# Swapping residues in a nanobody against a DUF1330 protein

The target is a DUF1330 domain-containing protein from Novosphingobium: MTDTPKGYVVAEVDVHDAEGFAAYRAAVPAVIAQFGGRYVVRGGAITGVEGGAPTGRIVIVEFPSKAQAEAFVNSAEYAPVAAIRQRTSSSRLFVVEGVEG

The starting nanobody, numbered sequentially along its chain: QVQLQESGGGLVQAGGSLRLSCAASGRTSGIAISGWYRQAPGKERELVATILRSGITAYADSVRGRFTIARDNAKNTVYLQMNSLNPEDTAVYYCNALVRIGSLREYEDYWGQGTQVTVSS

All structures here are computed, so read every binding effect as a prediction, not a measurement.

## Trial 1: I to T at position 56, Y to H at position 107

The starting design is the template, meaning the best design so far. Its I56, in CDR2, rests on target A30 and V31, and its Y107, in CDR3, covers target A79, P80 and A83.

These swaps weaken predicted binding sharply, and the template stays. The variant has no reliable pose. Both swaps bring smaller, more polar side chains to nonpolar patches, and either could be responsible.

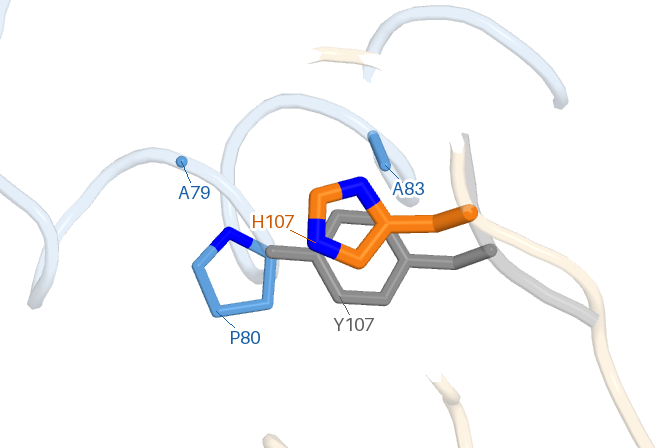
Y to H at position 107 beside target A79, P80 and A83, with the old side chain gray, the new one orange and target residues blue. These views use one predicted model apiece and draw its polar contacts as dashes; the text goes by what most predictions agree on, which may be fewer bonds.

## Trial 2: L to V at position 98, D to E at position 109

In CDR3, L98 touches target P80 and I84, while D109 forms a salt bridge with target R87.

Predicted affinity goes down, so neither swap is kept. No dependable pose emerges to explain why. Valine may fall short of the surface, or glutamate's extra carbon may misplace the charge.

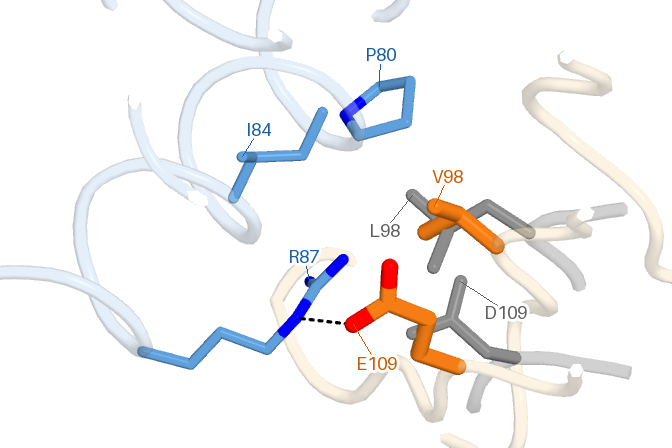
L to V at position 98 and D to E at position 109, with target P80, I84 and R87.

## Trial 3: S to Q at position 54, L to F at position 98

The binder's S54, in CDR2, has no lasting target contact, and its L98 lies against target P80 and I84.

Taken together, the swaps appear to favor binding in the model, and both enter the template. Q54 reaches target E77, while F98 keeps leucine's partners and adds target A83 and R87. Greater reach probably helps, though neither swap can be credited alone.

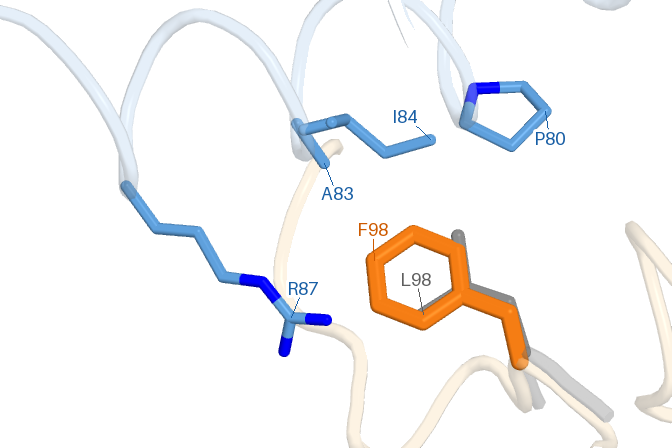
L to F at position 98, with target P80, A83, I84 and R87.

## Trial 4: I to M at position 33, R to K at position 105

I33, in CDR1, touches target P80. R105, in CDR3, hydrogen-bonds to the backbone of target V73 and touches A79 and A82, but sits near the target's positive R85.

Introduced into this binder, the pair improves predicted binding and is carried forward. M33 meets target I84, and K105 has no steady partner. Binder L52 and I56 gain target E77, while binder A58 loses target A26. Flexible methionine may fit the helix better, or the overall shift may be what helps.

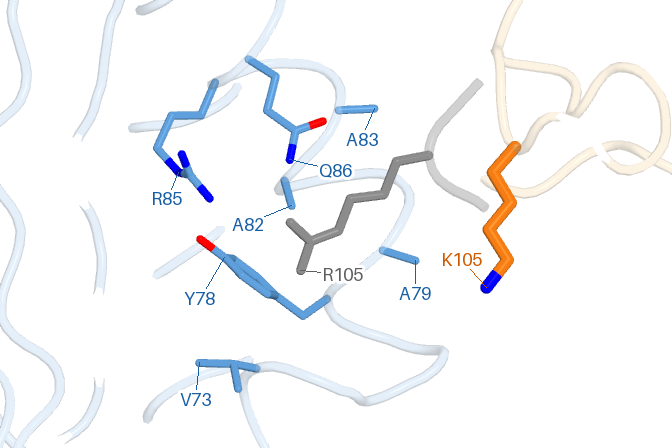
R to K at position 105, with target V73, A79, A82 and R85 among the residues drawn.

## Trial 5: L to Y at position 52, A to H at position 58

In CDR2, L52 lies against target E77 and V81, and A58 against target A27.

In predicted binding, the advantage goes to the template by a wide margin. The variant cannot be placed with confidence. Both swaps add rings near target helices, so crowding is a plausible cause.

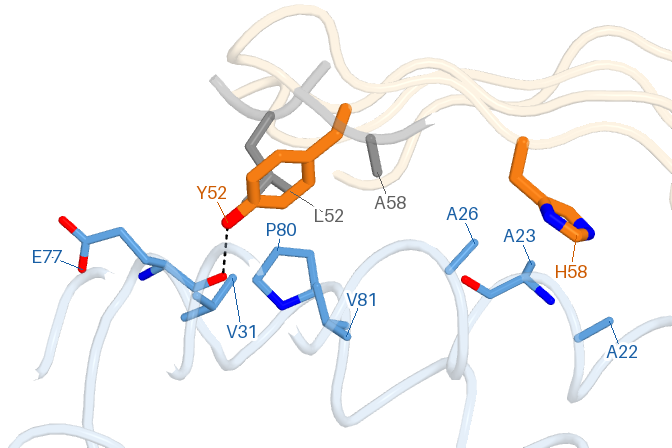
L to Y at position 52 and A to H at position 58, with target residues including A26, E77 and V81.

## Trial 6: Q to H at position 54, A to F at position 58

The binder's Q54 touches target E77, and its small A58 faces target A27.

This pair greatly weakens predicted binding and is dropped. The pose is again uncertain. A ring at position 58 is common to this trial and the previous one, suggesting little room there, though neither isolates it.

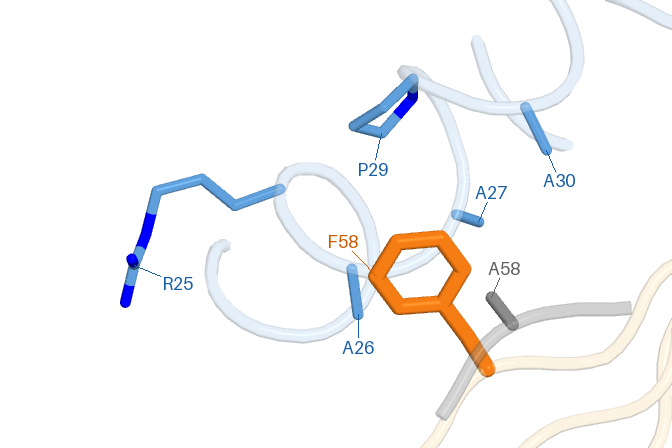
A to F at position 58, with target R25, A26, A27, P29 and A30.

## Trial 7: Q to K at position 54, I to V at position 56

Binder Q54 contacts target E77, while binder I56 spans target A30, V31, Q34 and E77.

Computed affinity drops steeply, and the template stands. K54 forms a salt bridge with target E77, but V56 only grazes target A30 and Q34. Binder L52 loses target E77, and binder A58 regains target A26. An attractive charge pair evidently does not guarantee a gain, perhaps because nearby packing is lost.

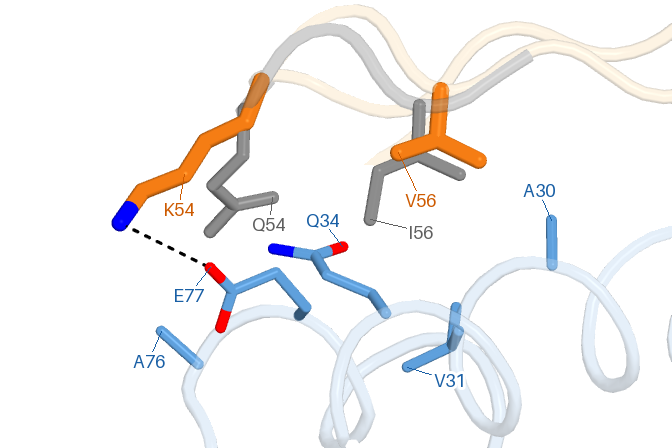
Q to K at position 54 and I to V at position 56, with target A30, V31, Q34, A76 and E77.

## Trial 8: Q to H at position 54, I to V at position 56

The same binder residues change: Q54 beside target E77, and I56 across target A30, V31, Q34 and E77.

As a pair, the swaps appear to disfavor modelled binding and are not kept. H54 touches target E77 and hydrogen-bonds to Q34, while V56 retains only target A30. Histidine fares better than lysine in this otherwise identical variant. The shared loss may reflect valine's shorter reach.

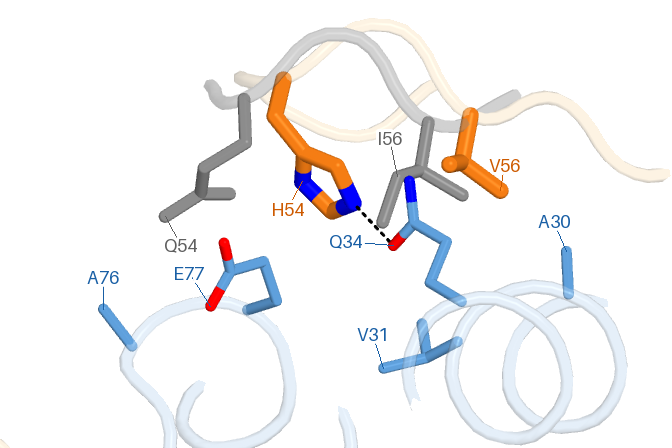
Q to H at position 54 and I to V at position 56, with target A30, V31, Q34, A76 and E77.

## Trial 9: L to M at position 52, Y to W at position 107

The binder's L52 meets target E77 and V81, and its Y107 rests on target P80 and A83.

In this binder, the pair is a setback for predicted binding, so the template stays. M52 keeps leucine's partners, W107 adds target A79, and binder A58 picks up target A26. These contacts do not explain the loss.

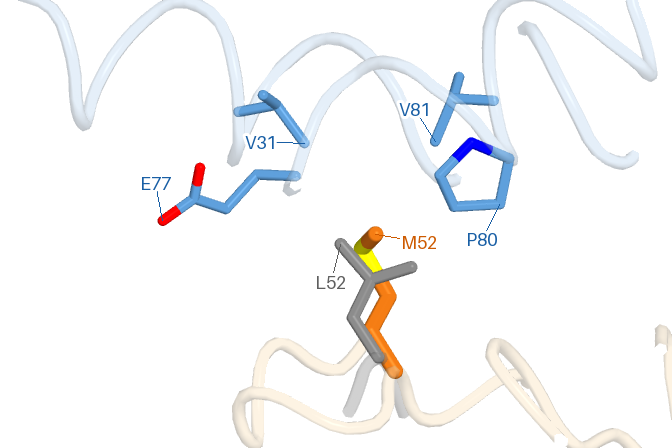
L to M at position 52, with target V31, E77, P80 and V81.

## Trial 10: F to M at position 98, Y to F at position 107

Binder F98 covers target P80, A83, I84 and R87, sharing P80 and A83 with binder Y107.

Against the template, the predicted advantage goes to the variant, which replaces it. M98 touches just target P80 and I84. F107 covers target A79, P80 and A83 and makes a backbone hydrogen bond to R87. Binder M33 gains target P80 and V81, while binder L52 loses V81. A flexible chain beside a less polar ring may let this hydrophobic cluster settle better.

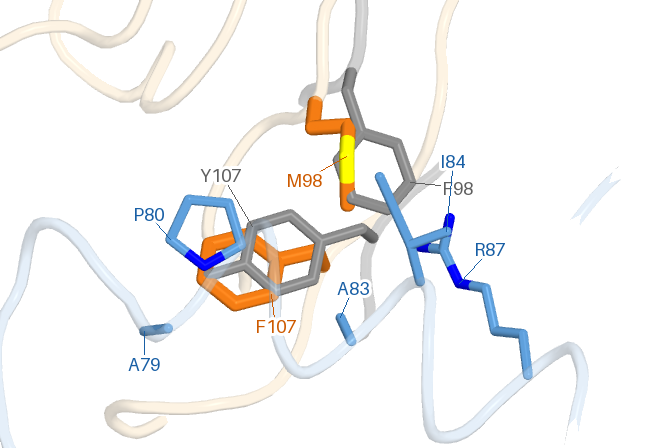
F to M at position 98 and Y to F at position 107, with target A79, P80, A83, I84 and R87.

## Trial 11: I to Q at position 56, R to L at position 100

Binder I56 still spans target A30, V31, Q34 and E77. R100, in CDR3, has no persistent target contact.

The swaps weaken computed binding severely and are discarded. Without a trustworthy pose, the cause is open: glutamine changes a packing residue, while leucine removes a charge and could alter the loop's shape.

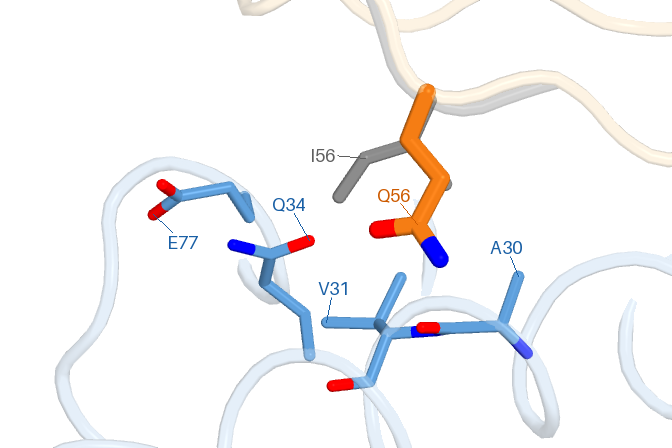
I to Q at position 56, with the variant laid onto the earlier design's pose beside target A30, V31, Q34 and E77.

## Trial 12: I to Q at position 56, S to R at position 103

Binder I56 starts with the same contacts, and S103, in CDR3, has no regular partner on the target.

Predicted affinity is about flat, and the template is retained. Q56 touches target A30 and hydrogen-bonds to Q34, while R103 finds no lasting contact. Binder L52 and A58 gain target V81 and A26, respectively. The hydrogen bond may offset lost packing. Glutamine's tolerance here casts suspicion on L100 in the previous trial.

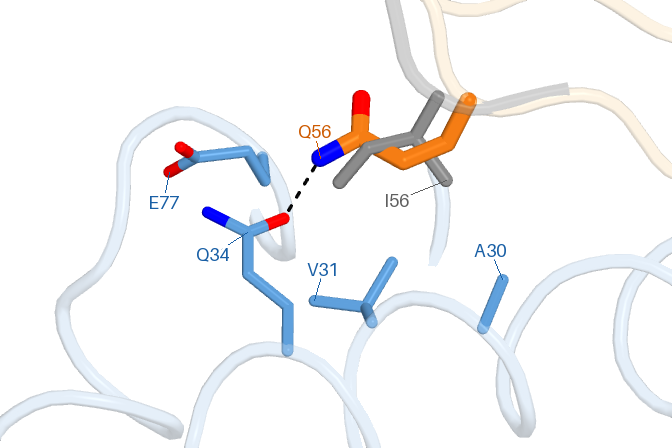
I to Q at position 56, with target A30, V31, Q34 and E77.

## Trial 13: T to N at position 50, L to F at position 52

In CDR2, T50 brushes target A27, and L52 rests on target E77.

Together, the swaps appear to strongly disfavor modelled binding, and neither is kept. N50 skims target A23, while F52 moves onto target A27, P80 and V81. Binder M33 loses target P80 and V81, and binder I56 loses target Q34. The ring may be taking surface from its neighbors.

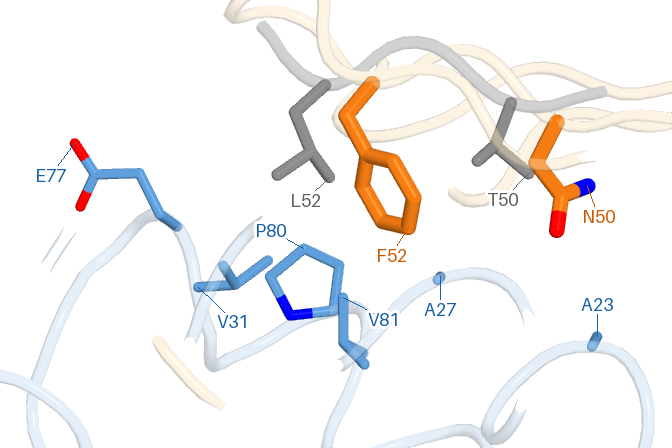
T to N at position 50 and L to F at position 52, with target residues including A23, A27, P80 and V81.

## Trial 14: Y to L at position 59, E to W at position 108

Y59, in CDR2, makes only glancing contact with target A26, as does E108, in CDR3, with target R87.

Introduced here, the pair is roughly neutral for predicted binding, leaving the template unchanged. L59 has no steady contact, and W108 only brushes target R87. Both positions seem peripheral, which would explain their tolerance of very different chemistry.

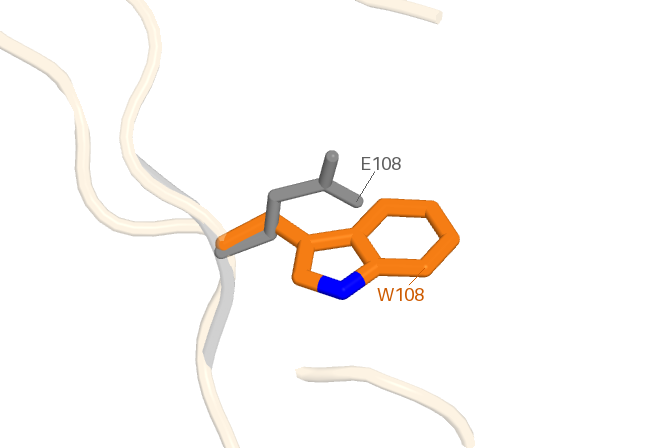
E to W at position 108, with no target residue close enough to be drawn.

## Trial 15: Q to N at position 54, F to Y at position 107

Binder Q54 touches target E77. Binder F107 covers target A79, P80 and A83, with a backbone hydrogen bond to R87.

The predicted advantage lies with the template. N54 hydrogen-bonds to target Q34 and E77, but binder I56 loses E77. Y107 keeps the ring contacts without the bond to target R87. The new hydrogen bonds apparently do not repay those losses.

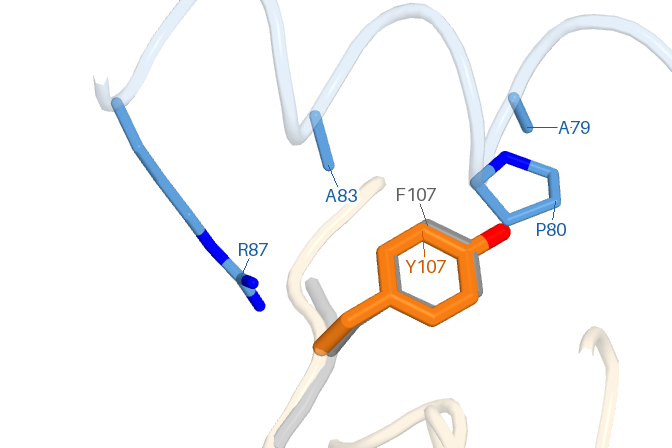
F to Y at position 107, with target A79, P80, A83 and R87.

## Trial 16: K to R at position 105, F to D at position 107

The binder's K105 has no stable contact, whereas its F107 lies across target A79, P80 and A83 and bonds to R87.

These swaps weaken predicted binding greatly and are dropped. No reliable pose results. Aspartate probably suits this nonpolar patch poorly, since it removes the ring and brings a charge that is costly to bury.

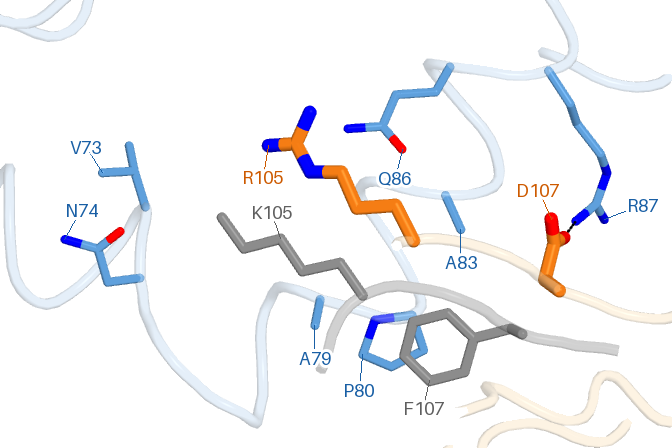
K to R at position 105 and F to D at position 107, with target residues including V73, A79, P80, A83 and R87.

## Trial 17: K to R at position 105, F to Y at position 107

Again, binder K105 lacks a steady partner, and binder F107 engages target A79, P80, A83 and R87.

Computed affinity is about level, so the template stays. R105 touches target A79 and A82, and Y107 preserves phenylalanine's contacts, including the backbone bond. Only position 107 differs from the previous variant, which ties that loss to aspartate. Tyrosine's tolerance here also points toward N54 in trial 15, although R105 could be compensating.

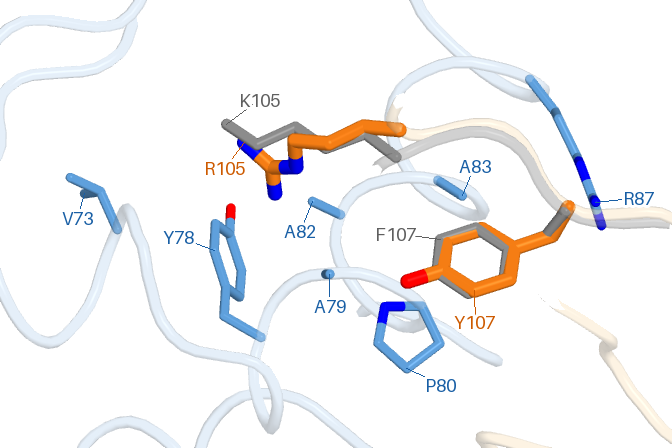
K to R at position 105 and F to Y at position 107, with target residues including A79, P80, A82, A83 and R87.

## Trial 18: L to F at position 52, D to E at position 109

Binder L52 rests on target E77, and binder D109 holds the salt bridge to target R87.

Taken together, the swaps appear to disfavor binding in the model and are not adopted. F52 shifts to target V31, P80 and V81, while E109 scarcely meets target R87. Binder M33 and M98 both lose target I84. Framework Y37 and R45 gain target A23 and E19, respectively, but this seemingly cannot replace the salt bridge and central packing.

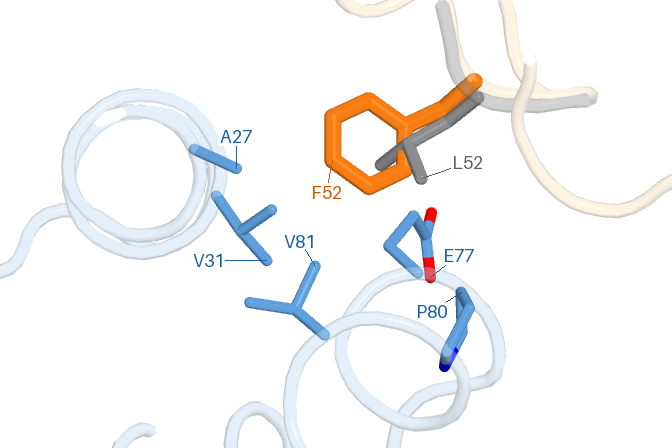
L to F at position 52, with target A27, V31, E77, P80 and V81.

## The final design

The best design overall is the template from trial 10: QVQLQESGGGLVQAGGSLRLSCAASGRTSGIAMSGWYRQAPGKERELVATILRQGITAYADSVRGRFTIARDNAKNTVYLQMNSLNPEDTAVYYCNAMVRIGSLKEFEDYWGQGTQVTVSS

It carries I to M at position 33, S to Q at position 54, L to M at position 98, R to K at position 105 and Y to F at position 107. Its predicted binding is far better than the starting design's, and its interface is modelled with confidence.

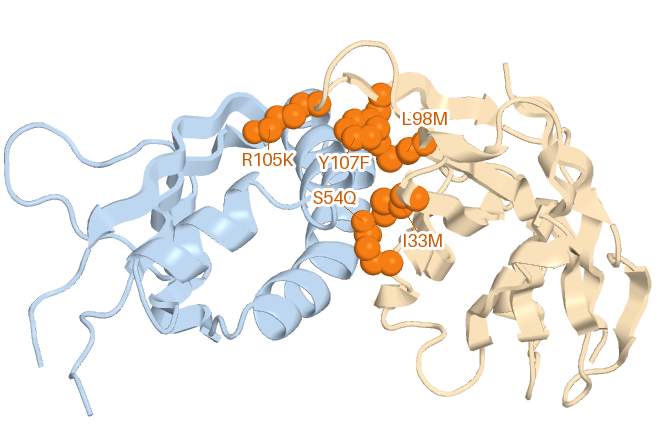
The whole final complex, with the target pale blue, the binder pale orange and side chains that differ from the start as orange spheres.

## What this target wants from a binder

The predictions favor hydrophobic coverage of the target's helical A79, P80, V81, A83 and I84, using flexible methionines at binder positions 33 and 98 and phenylalanine, or possibly tyrosine, at 107. Beside that patch, they favor aspartate at binder position 109 to pair with target R87.

In CDR2, they favor leucine at 52 and glutamine at 54 against target E77, isoleucine at 56 reaching target A30, V31 and Q34, and a small alanine at 58 against target A27. Glutamine at 56 can be tolerated, and binder positions 59, 103, 105 and 108 appear more forgiving.

The predictions argue against aspartate at binder position 107. More tentatively, because swaps come in pairs, they disfavor rings at 52 or 58, shorter side chains at 56, lysine at 54, leucine at 100 and glutamate at 109. Variants that gain a salt bridge or hydrogen bond while giving up established packing tend to show no predicted benefit.